User: The target is a transcriptional regulator from Stenotrophomonas.

Target sequence: MPSQLAQPSTRQRFGNRLQVARKAMGLTQQQLGTRIGLEIDVAATRINRYERGVHDPDSETAQRLAKELGLPLAYLYSDNDILAEAILTFAKLPLESQEEALSLLKSLVNRQPGDKSPE

Starting nanobody, numbered sequentially along the chain: DVQLVESGGGLVQAGGSLRVSCAASGRTSSILFMGWFRQAPGKEREFVAAIAMLGDYTYYADSVKGRFTISRDSAKNTVYLQMNSLKPEDTAVYYCAALRIGKGGTYDFRGSYAYWGQGTQVTVSS

Structure prediction before any mutation:
């Protein structure tokens, strides 16, 4: 297509990422909902609404979802794809490598040409 | 590209145990989930177990829960499926699969497992 469709909203992006991770773990919506502590009779409906982008989970529920699916919470909410990849990649590093990566990122920020005076 | 190679299948009597392995190679740093699926003759491929590569979060199909254990060795990029108390209905080709996050944080293939091994046969005799 010559033009892109509109970008998904934050709620839609969260829901999509949630659904993909749930399916990758082989969980039904009811199973995911009960594993994070929702009552069995509402679990599937609540998860479905989060995945469709109709409702937002509260912060505690979002944290439980992320933990249950082995994802950083920040990944589920990240607003661009490069940041999402950076979050996942960073999360996979052991502590020493995380410290080194952070140092490198800080040095890149300090070298940006935009830090120089106008003109 | 990610390549997956299963090993460890074989013939075992009912009640026995077997361990299958999946070695991942290539661009493995972006693998987010690895899973085991199985396909019996004449049936559709079904989910068996999965593990998230960020920690030890695991899930199992109800039919294998309590009998099978998925685990990983991050040093070798290898995922294992320990199968205990095997039943004839566990007879199938077992496939390893991986879901990789692509450049820019997108999933490689519309949010489904895109990389599959060749499969390893597990046969449980009665």
């Amino acid at each position: 297509m010559p033009s892109q469709l509109a970008q998904p909203s934050t709620r839609q992006r969260f829901g999509n990422r949630l659904q993909v991770a749930r399916k990758a773990m082989g969980l039904t919506q009811q199973q995911l909902g009960t594993r994070i502590g929702l009552e069995i009779d509402v679990a599937a409906t609540r998860i479905n609404r989060y995945e469709r982008g109709v409702h937002d989970p509260d912060s505690e529920t979002a944290q439980r979802l992320a933990k249950e699916l082995g994802l950083p919470l920040a990944y589920l909410y990240s607003d661009n794809d490069i940041l999402a990849e950076a979050i996942l990649t960073f999360a996979k590093l052991p502590l020493e490598s995380q410290e080194e990566a952070l140092s490198l990122l800080k040095s890149l920020v300090n070298r940006q040409p935009g830090d120089k005076s106008p003109e | 590209d990610v390549q997956l190679v299963e090993s460890g299948g074989g013939l075992v009597q009912a009640g026995g145990s077997l361990r299958v392995s999946c070695a991942a190679s290539g661009r493995t740093s972006s693998i987010l989930f690895m899973g085991w699926f199985r396909q019996a003759p004449g049936k559709e491929r079904e989910f068996v177990a999965a593990i998230a590569m960020l920690g030890d979060y695991t899930y199992y199909a109800d039919s294998v829960k309590g009998r099978f254990t998925i685990s990983r060795d991050s040093a070798k990029n290898t995922v294992y499926l320990q199968m205990n108390s095997l039943k004839p209905e566990d007879t199938a080709v077992y496939y390893c699969a991986a879901l990789r996050i692509g450049k820019g944080g997108t999933y490689d293939f519309r949010g489904s497992y895109a990389y599959w091994g060749q499969g390893t046969q597990v046969t449980v005799s009665s």

All structures and outcomes here are computed rather than measured.

Which direction does the predicted affinity move with A52N in the binder?

Reply: Upward, and this variant becomes the current lead. Ala52 only grazes the target's Met25, Leu69 and Gly70, whereas Asn52 hydrogen-bonds to the backbone of the latter two. A short amide seems well suited to this exposed backbone. Nearby, the binder's Tyr59 trades its hydrogen bond with target Gln31 for one with the Glu68 backbone.

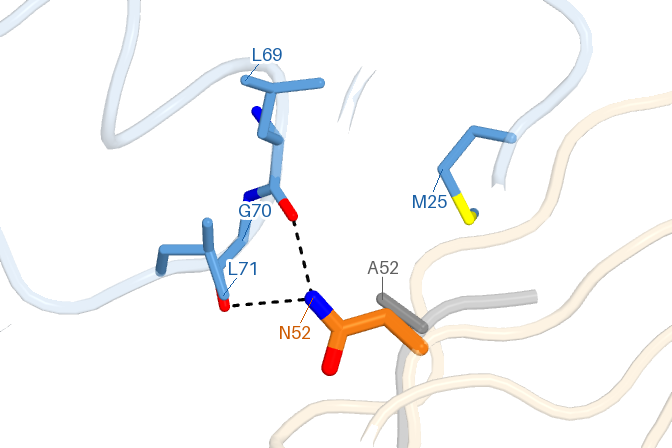
A52N with the old side chain in gray, the new one in orange, and target Met25, Leu69, Gly70 and Leu71 in blue. Throughout, dashed lines are the polar contacts of just the one model drawn; the description keeps to bonds found in a majority of the models.

User: Does S29F weaken or strengthen binding?

Reply: It greatly weakens predicted binding, so Ser29 stays. Serine hydrogen-bonds through its backbone to target Lys92, while the variant has no reliable docked position. Phenylalanine offers the same backbone, so that contact does not explain the loss.

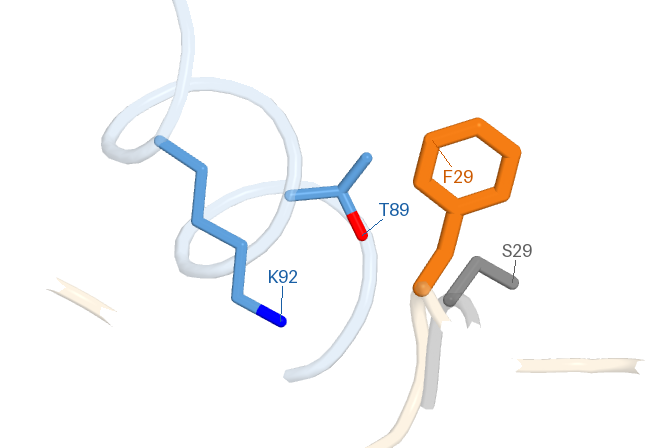
S29F beside target Thr89 and Lys92.

User: Suppose M53E were introduced. What would happen to binding?

Reply: It is predicted to weaken sharply, and the change is dropped. Met53 sits at the edge of contact with target Lys92. Glutamate might be expected to pair with that lysine, but no convincing complex emerges to show such a pairing.

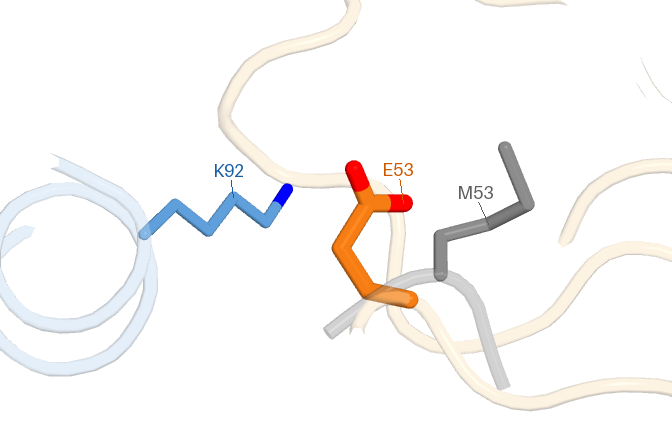
M53E beside target Lys92.

User: Which way does affinity move with A50L, M53A and K103L together?

Reply: Far downward in the prediction, so the current lead stands. Leu50 rests against target Met25 as alanine did, and Ala53, like methionine, only skims target Lys92. Leu103 gains a backbone hydrogen bond to target Asp81, which lysine merely approached. However, the binder shifts: its Ser29 and Ile31 lose their backbone bonds to target Lys92, and its Phe33 leaves target Met25. Extra bulk at position 50 could be responsible, though no change is isolated.

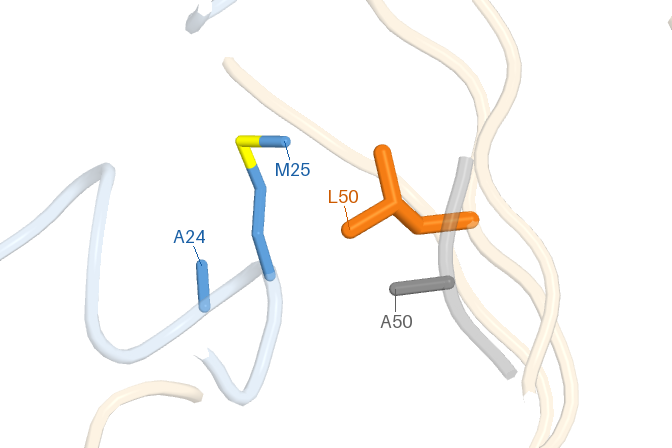
A50L beside target Ala24 and Met25.

User: Does Y59L strengthen binding or weaken it?

Reply: It weakens modelled binding severely and is not kept. Tyr59 lies against the target's Met25, Leu27 and Arg35 and hydrogen-bonds to its Glu68 backbone. With leucine, the binder cannot be placed with confidence. This partly polar patch may need a side chain that can form hydrogen bonds.

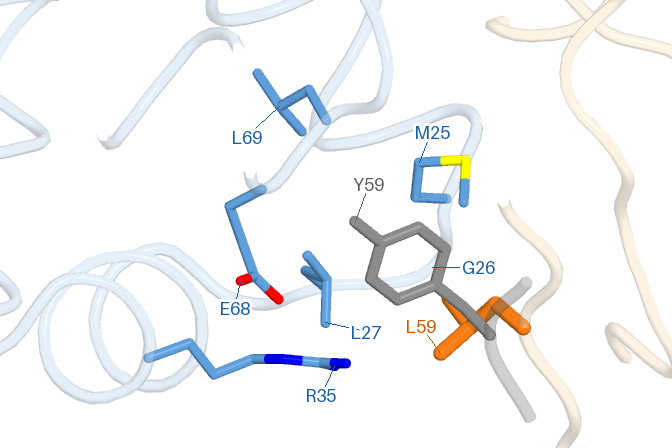
Y59L among target Met25, Leu27, Arg35 and Glu68.

User: Suppose the binder carried F33M and Y113M. What would happen?

Reply: Binding is expected to be much weaker, so both rings stay. Phe33 covers target Ala21, Ala24 and Met25, while Tyr113 presses on that same Ala24 and bonds to its backbone. The variant has no dependable binding geometry. Flexible methionines may cover this helix less well than flat rings, but their separate effects are unknown.

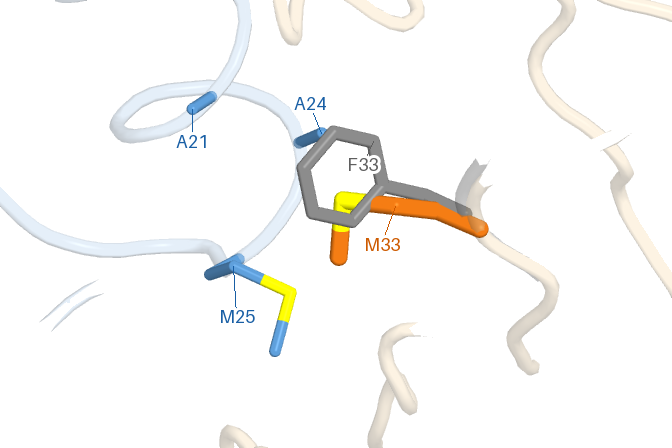
F33M laid onto the earlier design's pose, with target Ala21, Ala24 and Met25.

User: Which direction does affinity take with S29F, Y59N and R110E?

Reply: Upward, by prediction, and all three enter the current lead. Asn59 keeps tyrosine's contact with target Met25 and Leu27, and replaces the bond to target Glu68 with hydrogen bonds to the target's Arg35 and Met25 backbone. Phe29 retains the backbone bond to target Lys92, although S29F alone was very damaging. Arg110 brushed target Val20, and Glu110 has no lasting contact. The asparagine's bonds are a plausible source of the gain, but this variant alone cannot establish that.

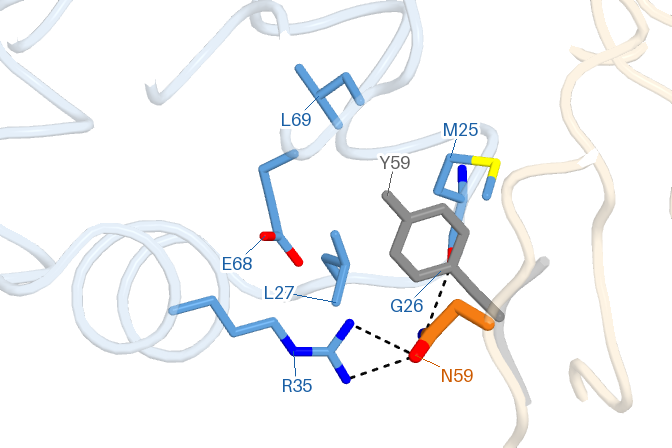
Y59N among target Met25, Leu27, Arg35 and Glu68.

User: On this background, does M53E weaken or strengthen binding?

Reply: It again weakens predicted binding greatly, and Met53 remains. Where methionine hardly reached target Lys92, Glu53 now lies against it and forms a salt bridge. Yet the binder's Ile31 loses its backbone bond to that lysine, and its Asn52 loses the bond to target Leu69. Despite some new contacts elsewhere, the charge pair appears to come at the cost of more useful interactions.

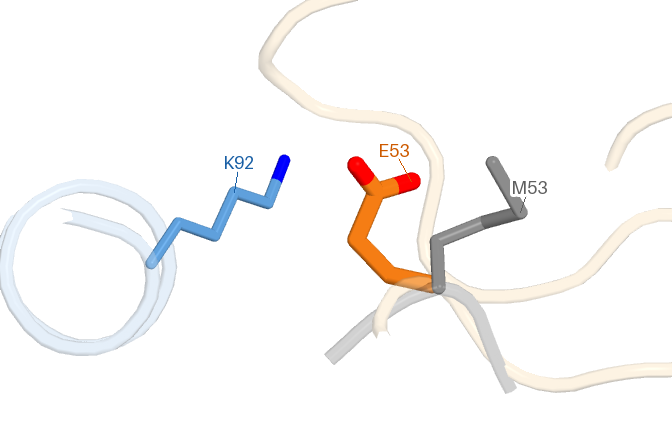
M53E next to target Lys92.

User: What would happen if F29S, I101K and F109S were introduced?

Reply: Computed binding falls steeply, and none is retained. In the current lead, Phe29 bonds through its backbone to target Lys92, Ile101 leans on target Leu88, and Phe109 has no stable partner. The variant yields no trustworthy complex. A charge beside that leucine may be costly, though the other changes could contribute.

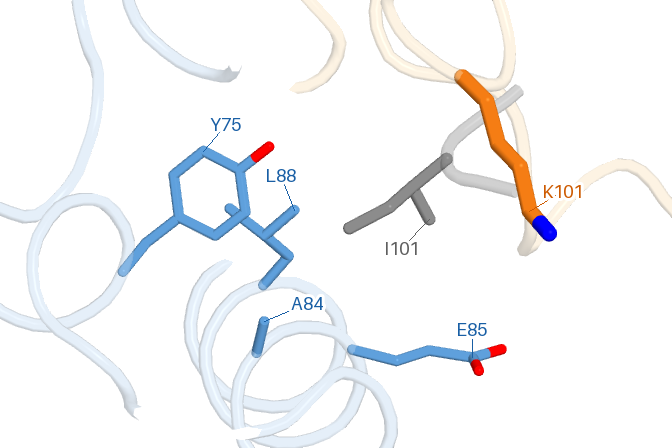
I101K laid onto the earlier design's pose, with target Tyr75, Ala84, Glu85 and Leu88.

User: Where does affinity move with F109P?

Reply: Essentially nowhere in the prediction, so the current lead is unchanged. Neither phenylalanine nor proline at this CDR3 position holds a contact with the target, which may be why the swap is tolerated.

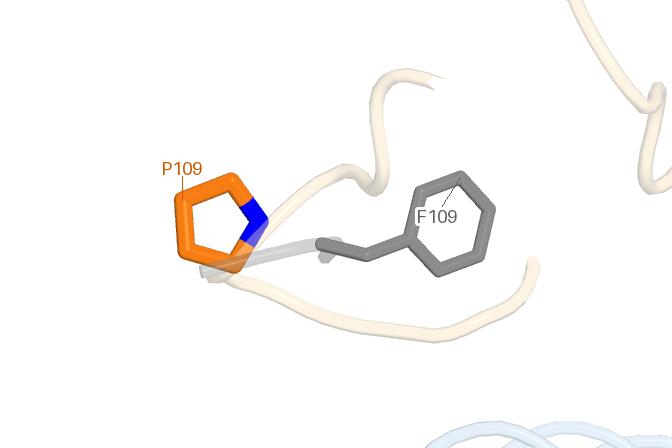
F109P with the old binder laid onto the new pose and no target residue near enough to draw.

User: Do Y57S and G105D weaken or strengthen binding?

Reply: Neither; predicted binding is about steady, and the pair is not adopted. Tyr57 rests on target Gly70, whereas Ser57 hydrogen-bonds to the target backbone at Glu68 and Gly70. Asp105 loses glycine's faint contact with target Asp81, and the binder's Leu54 comes away from target Leu71. The new polar bonds may roughly offset the lost packing.

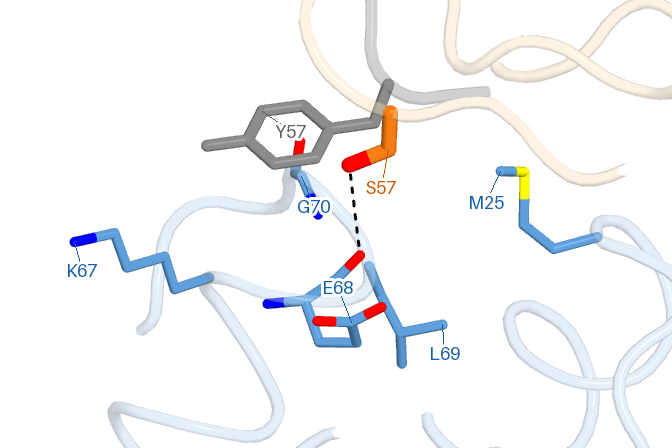
Y57S near target Lys67, Glu68, Leu69 and Gly70.

User: Suppose I51A, L54Y and I101T were made together. How would binding respond?

Reply: It is predicted to weaken greatly, so all three are discarded. Ile51 only grazes target Met25, but Leu54 nestles among target Leu71, Pro72, Ala91 and Lys92, and Ile101 meets target Leu88. The variant's placement is uncertain. Tyrosine might crowd the site at 54, threonine offers less nonpolar surface, and alanine might loosen the nanobody's own core.

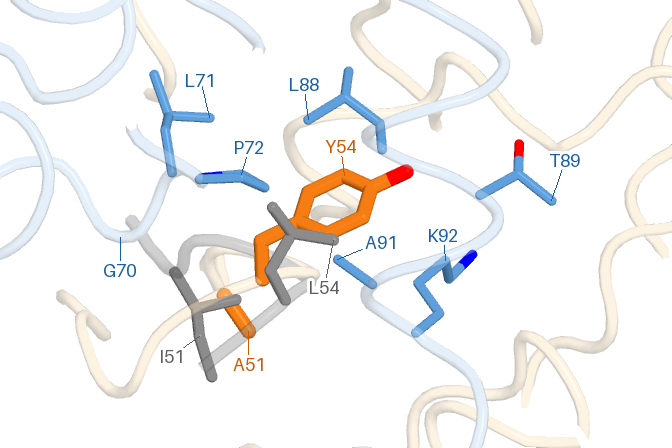
L54Y and I51A with target Leu71, Pro72, Leu88, Ala91 and Lys92.

User: Which direction does affinity move with I101F?

Reply: Steeply downward, as modelled, and Ile101 stays. Isoleucine fits against target Leu88, while phenylalanine leaves the binder without a credible docking. Hydrophobicity alone seems insufficient here, and the ring may be too large or rigid.

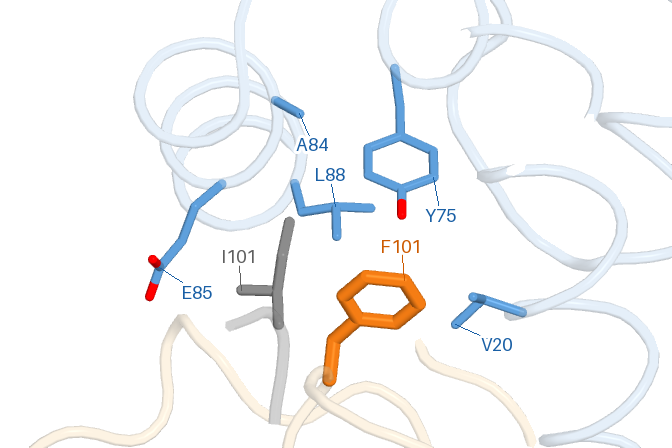
I101F among target Val20, Tyr75, Ala84, Glu85 and Leu88.

User: Does T58V with I101L weaken or strengthen binding?

Reply: Neither; computed binding holds about level, and the current lead stands. Val58, like threonine, just skims target Met25. Leu101 preserves isoleucine's contact with target Leu88 and also reaches Glu85 on the same helix. This suggests that a medium-sized aliphatic side chain suits position 101.

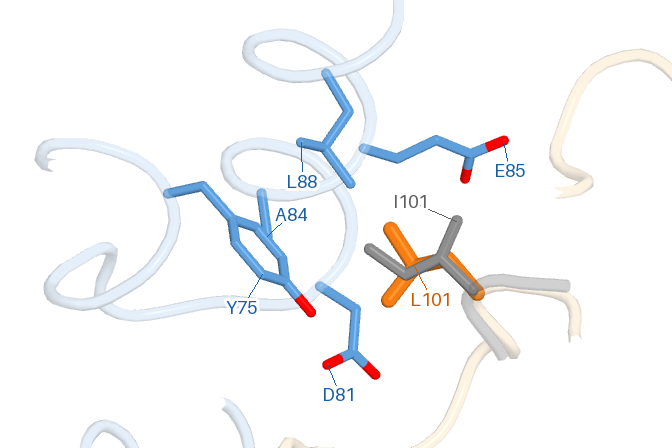
I101L among target Tyr75, Asp81, Glu85 and Leu88.

User: Suppose N59Y were introduced. What would happen?

Reply: Binding is expected to weaken, so Asn59 is kept. Tyrosine spreads over target Met25, Gly26, Leu27 and Arg35 but makes none of asparagine's hydrogen bonds. This single reversal shows that Asn59 contributes in the current lead, probably because those bonds are worth more than broader packing.

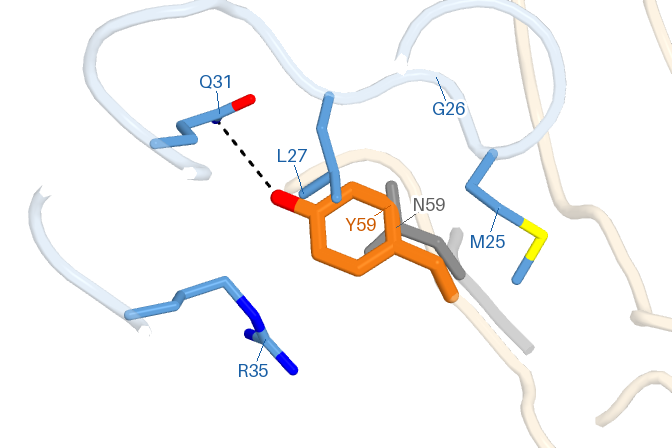
N59Y among target Met25, Gly26, Leu27 and Arg35.

User: Which way does affinity go with D56G and F109P?

Reply: Upward in the prediction, making this the current lead. Position 56 has no persistent target contact before or after. Pro109 now lightly brushes target Asn16 and Gln19, where phenylalanine had no partner, and the binder's Leu54 loses target Leu71. Since F109P alone was neutral, D56G appears to matter, by itself or with the proline. The contacts do not explain the gain, though glycine may ease the CDR2 turn.

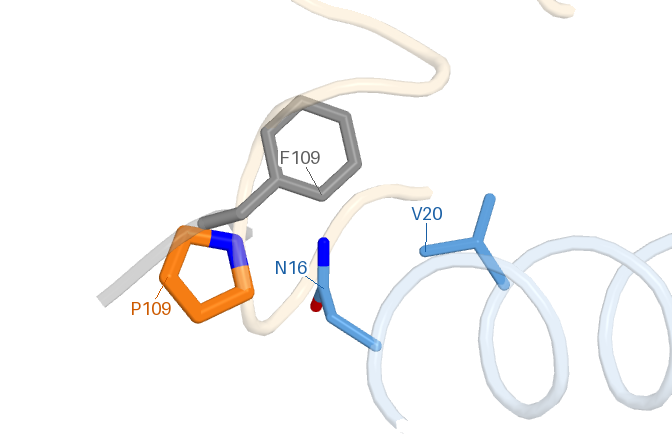
F109P near target Asn16 and Val20.

User: Do N52M and L54W weaken or strengthen binding?

Reply: They weaken predicted binding greatly and are left out. Met52 touches target Leu71 but gives up asparagine's bonds to the target backbone at Leu69 and Gly70. Trp54 keeps target Lys92 and reaches Leu88, while losing leucine's hold on target Pro72 and Ala91. The added nonpolar contacts apparently cannot replace the original fit, though either change could be the main cause.

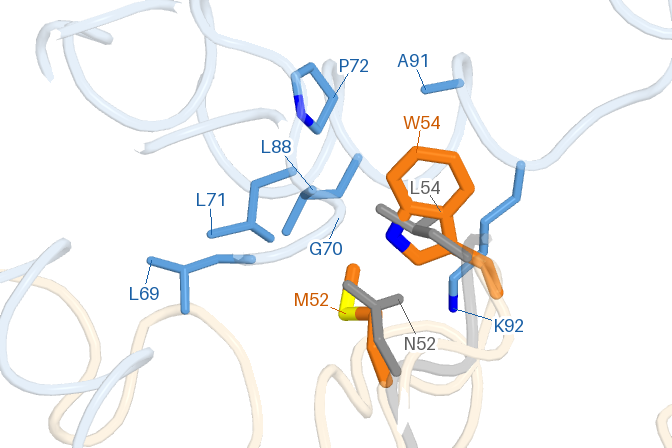
L54W and N52M with target Leu69, Gly70, Leu71, Pro72, Leu88 and Lys92.

User: Suppose L54V and L99T were introduced. What would binding do?

Reply: It is predicted to weaken, so both leucines stay. The shorter Val54 still meets target Ala91 and Lys92 but no longer reaches Pro72. Leu99 sits against target Val20, whereas Thr99 only grazes target Ala24. Both changes remove nonpolar contact, and either could account for the decline.

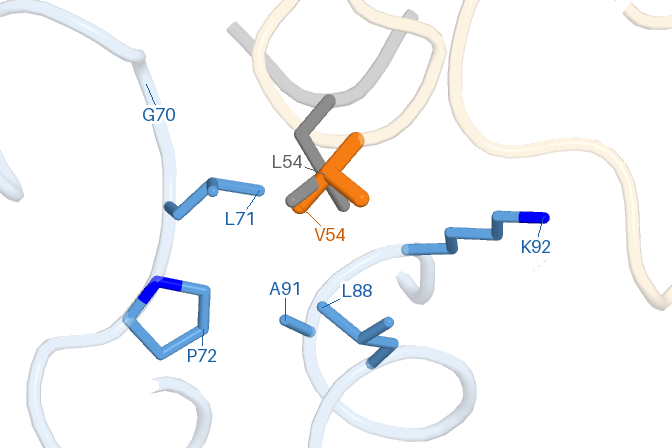
L54V among target Leu71, Pro72, Ala91 and Lys92.

User: Which design is best overall, and what does this target want from a binder?

Reply: The best carries S29F, A52N, D56G, Y59N, F109P and R110E. Its predicted binding is far better than the starting nanobody's, and its interface is modelled with confidence.

Final sequence: DVQLVESGGGLVQAGGSLRVSCAASGRTFSILFMGWFRQAPGKEREFVAAINMLGGYTNYADSVKGRFTISRDSAKNTVYLQMNSLKPEDTAVYYCAALRIGKGGTYDPEGSYAYWGQGTQVTVSS

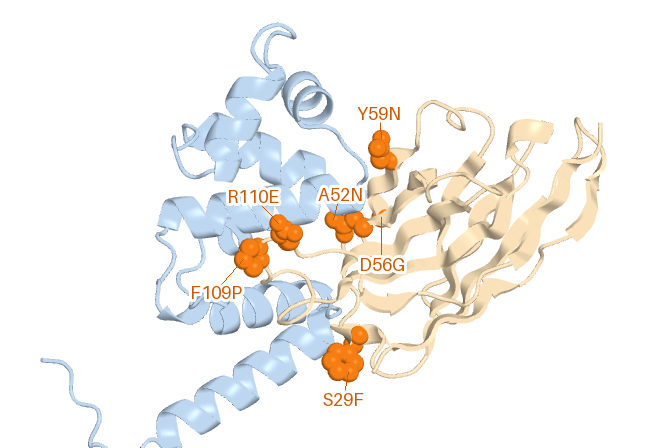
The whole final complex, with the target pale blue, the binder pale orange and side chains that differ from the start as orange spheres.

The predictions favor short amides at two CDR2 positions: Asn52 for the target backbone at Leu69 and Gly70, and Asn59 for the target's Met25 backbone and Arg35. Around these they favor closely fitted nonpolar contacts. The binder's Phe33, Phe47 and small Ala50 gather around target Met25, and its Tyr113 holds target Ala24. Medium aliphatic side chains suit binder position 54 against target Pro72, Ala91 and Lys92, position 101 against target Leu88, and possibly position 99 against target Val20. Glycine at binder position 56 is favored alongside Pro109, although neither makes much contact.

The predictions argue against glutamate at binder position 53, leucine at 59 and phenylalanine at 101. Less directly, from combined changes, they discourage resizing Leu54, enlarging Ala50, replacing the rings at 33 and 113, or disturbing the backbone bond from binder Ile31 to target Lys92. They also favor judging each change in its surroundings, since S29F is strongly unfavorable alone yet is present in the best design.